# A nanobody against ribosomal protein uS7c

The target, small ribosomal subunit protein uS7c from Chlamydomonas reinhardtii: MPRRPINKKRTLLPDPVYNSVSVHMLVNRVLKSGKKSVAYRIVYNALKEIGDVTQKNPVEVFEKALDNVTPRVEVKPRRRAGAIQMVPRVLRLGDRARANSLRWIMEACDKRSGQPMVTKLKSEILDAYKKTGFAIRKKEELHKIAIANAMYAKKPQVIINAINLLVD

The starting nanobody: QVQLQESGGGLVQAGGSLRLSCAASGYTDGILSMGWYRQAPGKEREFVAAISRGGSTFYADSVKGRFTISRDNAKNTVYLQMNSLKPEDTAVYYCAALSREGRGYTVYWGQGTQVTVSS

A model of the two together, with the target as the first chain:
């Protein structure tokens, strides 16, 4: 029995400028040392630059970039009788799927050096919008693992159908 | 299009053996893996065994040590050697193949073959 109540899942409030939960989730990942105003400025400056370059609503570009990076499957290791099998499952869309996408975008930013975070975020979000770059390759690697192990699923065509929708 | 034809099912006493075969025909250059599933009356279809193009094999816990999957890539045929059969193995056994189709993938299924294990 836990010593304190299990926290209910909390839904983040949308950001105050674009009214987007995904923007707020990005701000939380950029956040350093509890200085949320600095994280908001970095994210809003990156979104402004994305809007300037694309001539489109920057939040719509960001949401599309996240959708492009979001995997439709996950693989989980299962220990069975002396072996570990990577068992694929269709990934429910929601905060967990978005968290994976944001993590990969942040990893890509962390691998860059010598650039301001605003520039890194702009570049990585634009790459994902164009269906290219580090985060897209991470999704593709995950989907390849799921394909290789699809025959472990109860309904392997369901796994394959989820992946086929993303190929195009 | 890939077509799968199972054979080798039948009635056998507990403790006995059967060998299932599944031949793939049609466009077979894109087959990545092949395997076997089974469905007992009143139950959901379940994974039995699979084999990759490279020969890696995987088994359900319920059949490990009793069943052996193998593959002849030249004939695009998969086999399931079933030893020490139990009444619980009674089911329709389905062959499955994962095929690359252009830029996508498709799972093909056979018609199924009945395996009945009497006590």
């Amino acid at each position: 029995m836990p010593r304190r109540p299990i926290n209910k899942k909390r839904t983040l409030l949308p950001d105050p400028v674009y009214n987007s939960v995904s923007v707020h989730m990005l701000v939380n990942r950029v956040l350093k040392s509890g200085k949320k105003s600095v994280a908001y400025r970095i994210v809003y400056n990156a979104l402004k630059e994305i809007g300037d370059v694309t001539q489109k609503n920057p939040v719509e570009v960001f949401e599309k970039a996240l959708d492009n990076v979001t995997p439709r499957v996950e693989v989980k290791p299962r220990r069975r009788a002396g072996a570990i099998q990577m068992v694929p499952r269709v990934l429910r869309l929601g905060d967990r799927a978005r968290a994976n996408s944001l993590r990969w975008i942040m990893e890509a930013c962390d691998k860059r050096s010598g650039q301001p975070m605003v520039t890194k975020l702009k570049s990585e979000i634009l790459d994902a919008y164009k269906k290219t770059g580090f985060a897209i390759r991470k999704k593709e690697e995950l989907h390849k693992i799921a394909i290789a192990n699809a025959m472990y699923a109860k309904k392997p065509q369901v796994i394959i159908n989820a992946i086929n929708l993303l190929v195009d | 299009q890939v077509q799968l034809q199972e054979s080798g099912g039948g009635l056998v006493q507990a403790g006995g053996s059967l060998r299932l075969s599944c031949a793939a025909s049609g466009y077979t250059d894109g087959i990545l893996s092949m395997g076997w599933y089974r469905q007992a009356p009143g139950k959901e279809r379940e994974f039995v065994a699979a084999i990759s193009r490279g020969g890696s094999t995987f088994y359900a816990d319920s059949v490990k040590g009793r069943f052996t999957i193998s593959r002849d890539n030249a004939k695009n045929t998969v086999y399931l050697q079933m030893n020490s059969l139990k009444p619980e193995d009674t089911a329709v056994y389905y062959c499955a193949a994962l095929s690359r189709e252009g830029r996508g993938y498709t799972v093909y299924w056979g018609q199924g073959t009945q395996v009945t294990v009497s006590s």

The site spans the target's largely helical stretch from I147 to D168 and a patch around R80 and A81. All structures and outcomes here are computed predictions, unverified by experiment. Each trial mutates the reference, the best nanobody so far, and is compared with it.

## CDR3 and CDR2 at the target helices

Trial 1. Binder G104 only grazes target N164. What is the expected binding outcome of G104R?

Prediction: Probably improved binding, and this becomes the reference. Arginine packs against target N164, hydrogen-bonds to its backbone and forms a salt bridge with D168. Its reach and positive charge likely suit this acidic end.

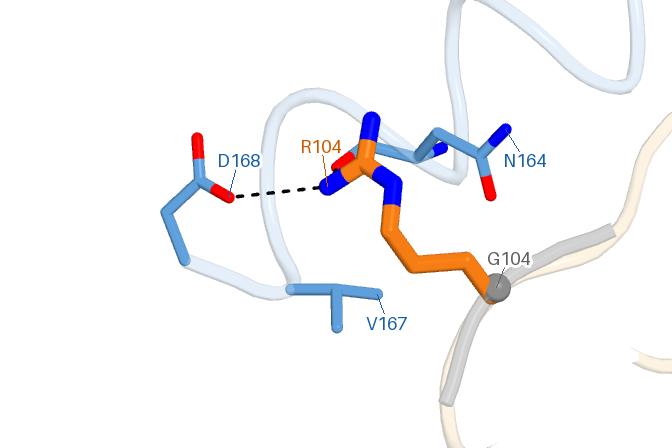
G104R (old side chain gray, new orange) beside target N164, V167 and D168 (blue). The close-ups each come from a single predicted structure, whose polar contacts are dashed; only those that persist from model to model count as bonds in the text.

Trial 2. Binder A50 touches target Y152, and binder R103 touches target V167. Which direction does binding move with A50Y and R103M?

Prediction: Sharply downward. No reliable bound arrangement emerges. Tyrosine may overcrowd alanine's space, but neither mutation can be blamed alone.

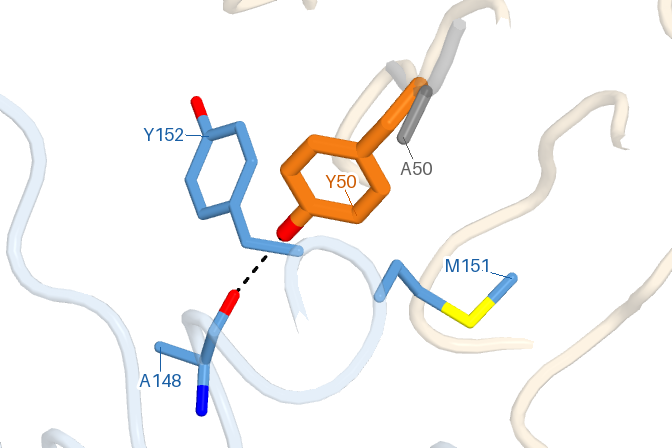
A50Y beside target A148, M151 and Y152.

## CDR1 beside target M151

Trial 3. Binder S33 brushes target M151, and binder Y59 brushes target R80 and A81. Do S33W and Y59W do anything to binding at all?

Prediction: Yes, they likely strengthen it, and both join the reference. The pose shifts, with W33 lying against target A150 and M151 and hydrogen-bonding to the I147 backbone. W59 only skims target Q85 and Y152, suggesting that W33 contributes more.

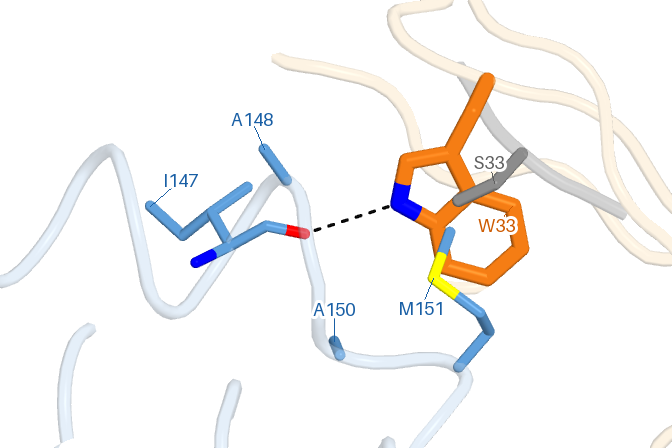
S33W beside target I147, A148, A150 and M151.

Trial 4. Binder W33 now engages target I147, A150 and M151. What is the expected outcome of W33S alone?

Prediction: Probably diminished binding, so W33 stays. Serine touches target M151 but loses the I147 bond, and binder Y37 regaining backbone bonds to target M151 and A153 does not compensate. This isolates tryptophan's benefit, plausibly a broad ring carrying a hydrogen-bond donor.

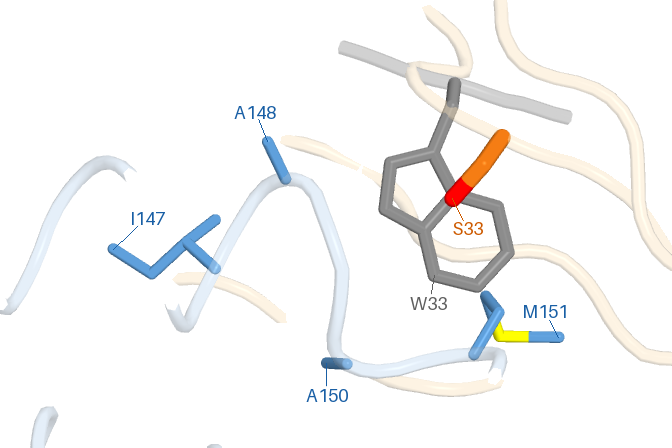
W33S beside target I147, A148, A150 and M151.

## CDR3 along target I160 and N164

Trial 5. Binder L98 rests on target I147 and I160, while binder R104 engages target N164 and V167. Which direction does binding move with L98N and R104G?

Prediction: Steeply downward, with no dependable pose. Reversing trial 1 probably costs something, and polar asparagine may suit the isoleucines poorly.

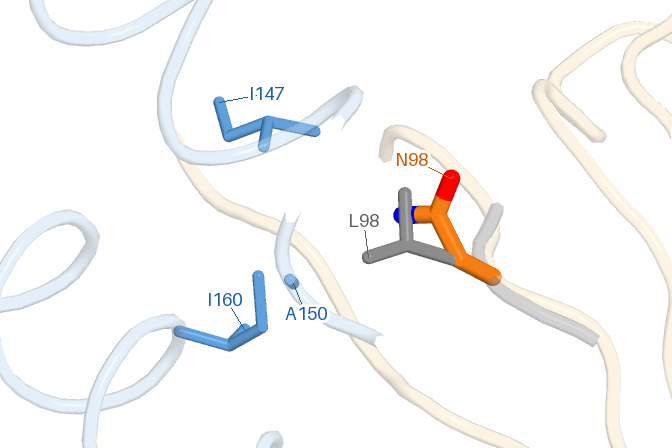
L98N, overlaid on the reference pose, beside target I147, A150 and I160.

## CDR2 between target Q85 and Y152

Trial 6. Binder S52 has no steady partner, and binder F58 lies against target M151 and Y152. Do S52K and F58G affect binding at all?

Prediction: Yes, they likely strengthen it, and both are carried forward. K52 hydrogen-bonds to target N149 and leans on M151, while G58 hardly reaches the target. Lysine's length may help, as may removing a bulky ring; their effects are not separated.

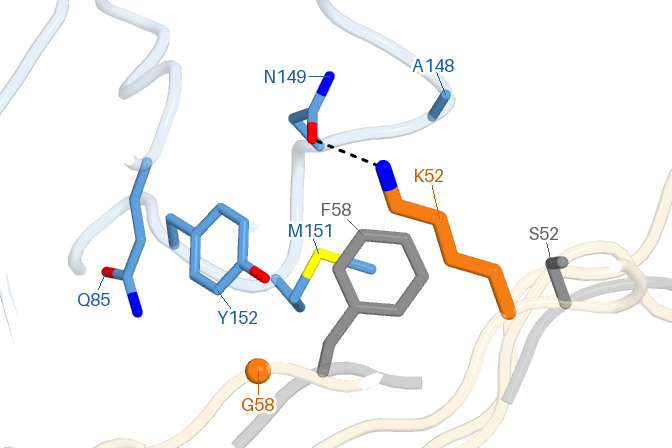
F58G and S52K beside target Q85, A148, N149, M151 and Y152.

Trial 7. Binder W59 now hydrogen-bonds through its backbone to target Q85. What is the expected binding outcome of W59Y?

Prediction: Probably unchanged binding, and the reference keeps W59. Tyrosine makes the same backbone bond, which may be why either ring serves.

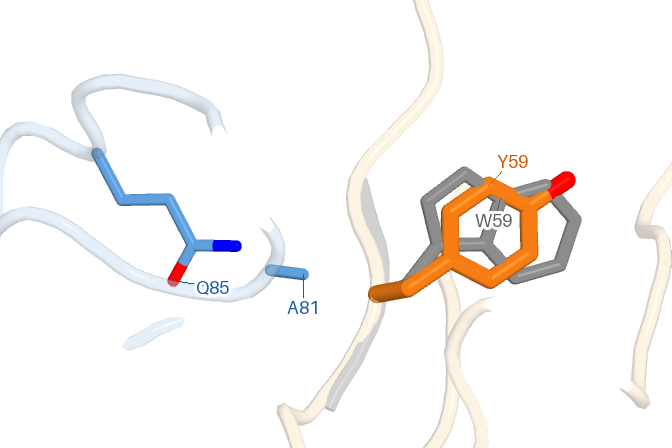
W59Y beside target A81 and Q85.

Trial 8. Binder G58 grazes target Q85 and Y152, and binder R103 touches target V167. Which direction does binding move with G58W and R103Y?

Prediction: Far downward. W58 meets target Y152, but Y103 scarcely reaches target V167, and hydrogen bonds to target Q85 and A81 disappear. Bulk at 58 may displace neighboring backbone, though R103Y could also be responsible.

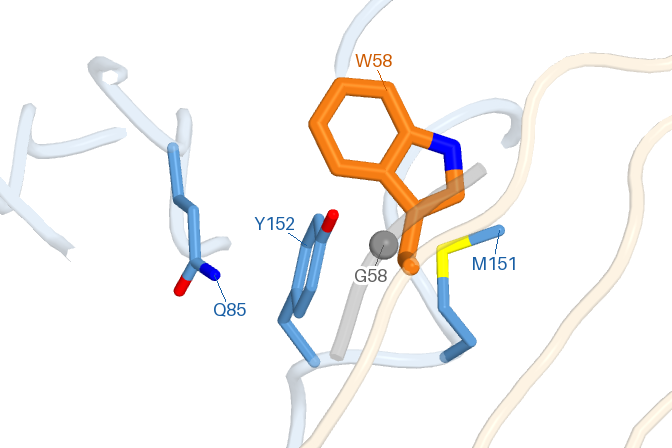
G58W beside target Q85, M151 and Y152.

## Around target M151 and P156

Trial 9. Binder W33 bonds to target I147 and covers A148, A150, M151 and P156; binder K52 engages target N149 and M151. Do W33F and K52E do anything to binding?

Prediction: Yes, they likely weaken it greatly. F33 keeps only target A148 and M151, and E52 finds no steady partner. Phenylalanine lacks tryptophan's donor, and glutamate is shorter than lysine and oppositely charged, so both may contribute.

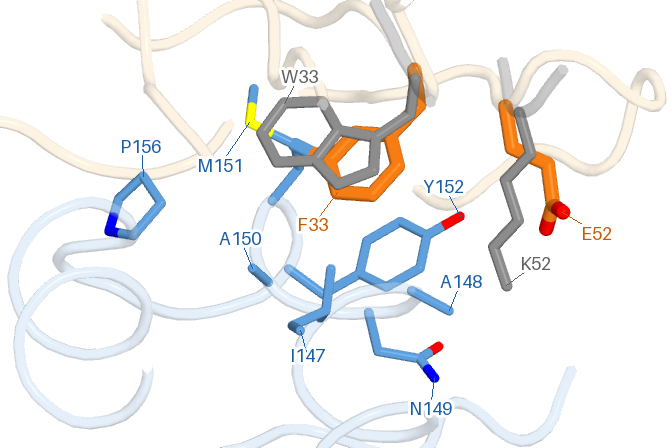
W33F and K52E beside target I147 through Y152, and P156.

Trial 10. Binder W33 bridges the target's I147 backbone and P156. What is the expected binding outcome of W33K?

Prediction: Probably much diminished binding. K33 bonds to the target's A148 backbone and touches M151, but binder K52 loses its contacts. A flexible chain likely replaces the ring poorly, and the two lysines may repel each other.

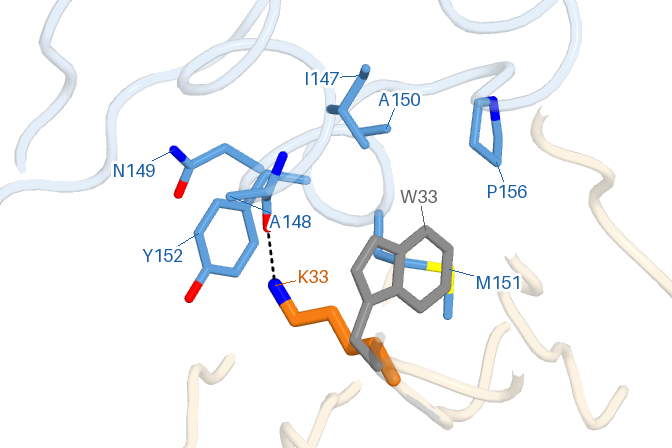
W33K beside target I147 through Y152, and P156.

Trial 11. Binder A50 now touches target M151, and binder V107 sits against target P156, Q157 and I160. Which direction does binding move with A50I and V107Y?

Prediction: Sharply downward. I50 keeps target M151, but Y107 loses target I160, and binder W33 loses its hold on target I147, A150 and P156. Either larger side chain might push the surfaces out of register.

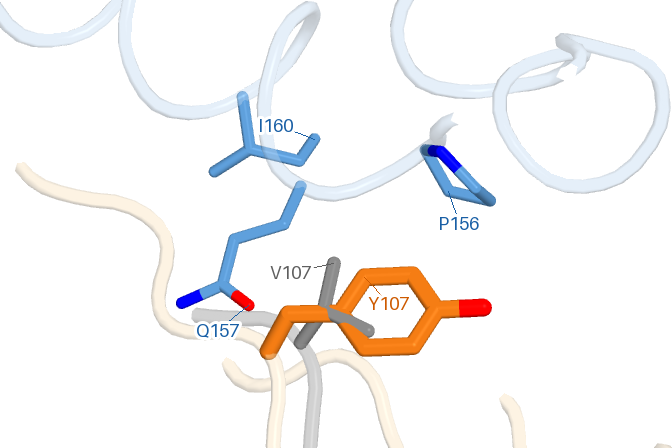
V107Y beside target P156, Q157 and I160.

Trial 12. Binder K52 bonds to target N149, and binder R104 to the target's N164 backbone. Do K52Y and R104V change binding at all?

Prediction: Yes, they likely weaken it severely. Y52 touches target M151 and bonds to the A148 backbone instead, while V104 only brushes target N164. Losing long, positively charged donors may matter at either position.

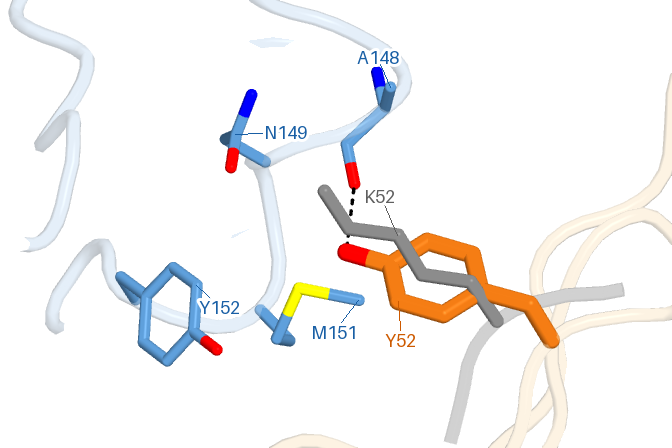
K52Y beside target A148, N149, M151 and Y152.

Trial 13. Binder D29 has no lasting contact, whereas binder W33 covers the patch around target M151. What is the expected binding outcome of D29S and W33V?

Prediction: Probably diminished binding. S29 also lacks a partner, and V33 reaches only target M151, pointing to the missing ring as the cause.

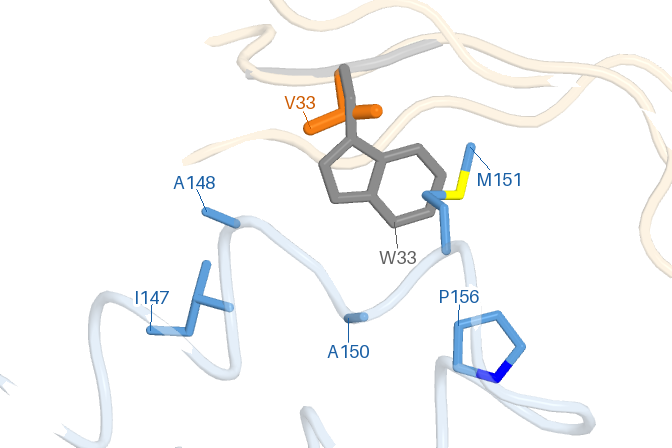
W33V beside target I147, A148, A150, M151 and P156.

Trial 14. Binder W33 again starts against target M151 and its neighbors. Which direction does binding move with W33V alone?

Prediction: Downward. V33 retains only target M151, which binder K52 stops touching. Valine seems too small and has no side-chain donor. The similar result in trial 13 suggests that D29S matters little.

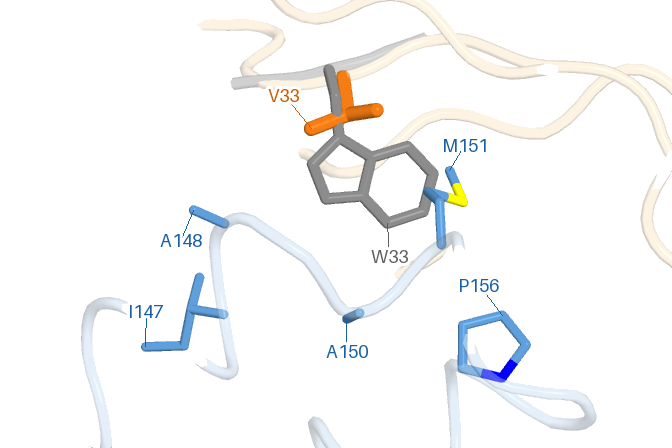
W33V alone beside target I147, A148, A150, M151 and P156.

## CDR3 at the target isoleucines

Trial 15. Binder L98 contacts target I147 and I160, and binder R104 contacts target N164 and V167. Do L98K and R104T do anything to binding?

Prediction: Yes, they likely weaken it greatly. The pose is too uncertain for contacts to explain why. Placing a charge against isoleucines and shortening residue 104 are both plausible costs.

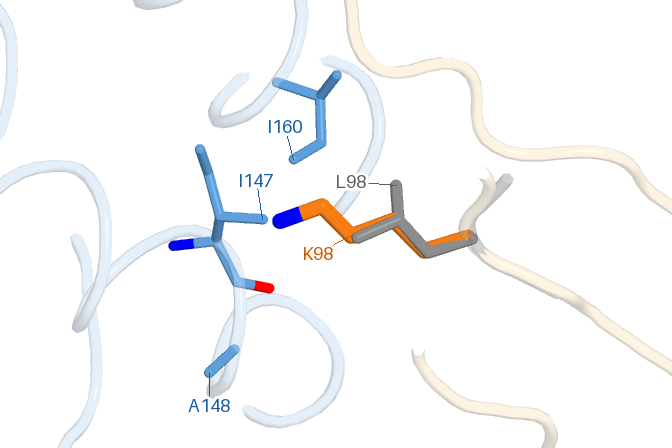
L98K, overlaid on the reference pose, beside target I147, A148 and I160.

## The whole interface

The best design comes from trial 6, carries S33W, S52K, F58G, Y59W and G104R, and is predicted to bind far better than the start.

Its sequence: QVQLQESGGGLVQAGGSLRLSCAASGYTDGILWMGWYRQAPGKEREFVAAIKRGGSTGWADSVKGRFTISRDNAKNTVYLQMNSLKPEDTAVYYCAALSREGRRYTVYWGQGTQVTVSS

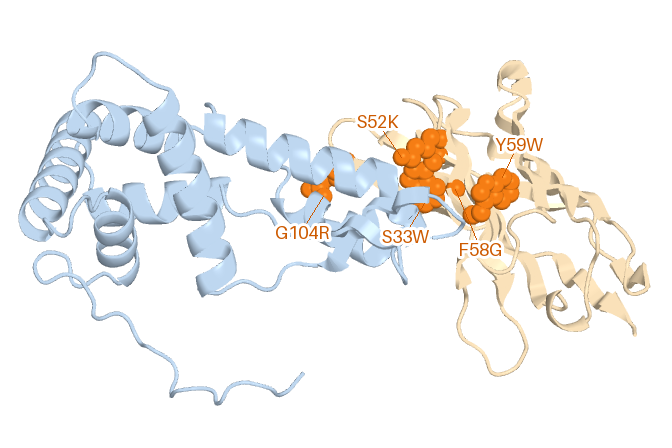
The final complex, with the target pale blue, the binder pale orange and side chains differing from the start as orange spheres.

The predictions favor a binder that surrounds target M151. The clearest preference is tryptophan at binder position 33, combining broad packing with a hydrogen bond to target I147; serine, valine and lysine all fare worse. Arginine at 104, reaching target N164 and V167, is also supported on its own. Lysine at 52 and glycine at 58 are favored as a pair, while 59 accepts tryptophan or tyrosine.

Binder L98 and V107 supply nonpolar packing around target I160. Binder Y37, F47, Y105 and W109 add aromatic contacts, and E44 pairs with target K154, though these five go untested.

The predictions argue against extra bulk at binder positions 50, 58 and 107, polar or charged residues at 98, and replacing K52 or R103. Each of these cautions rests on paired mutations, so none is established individually.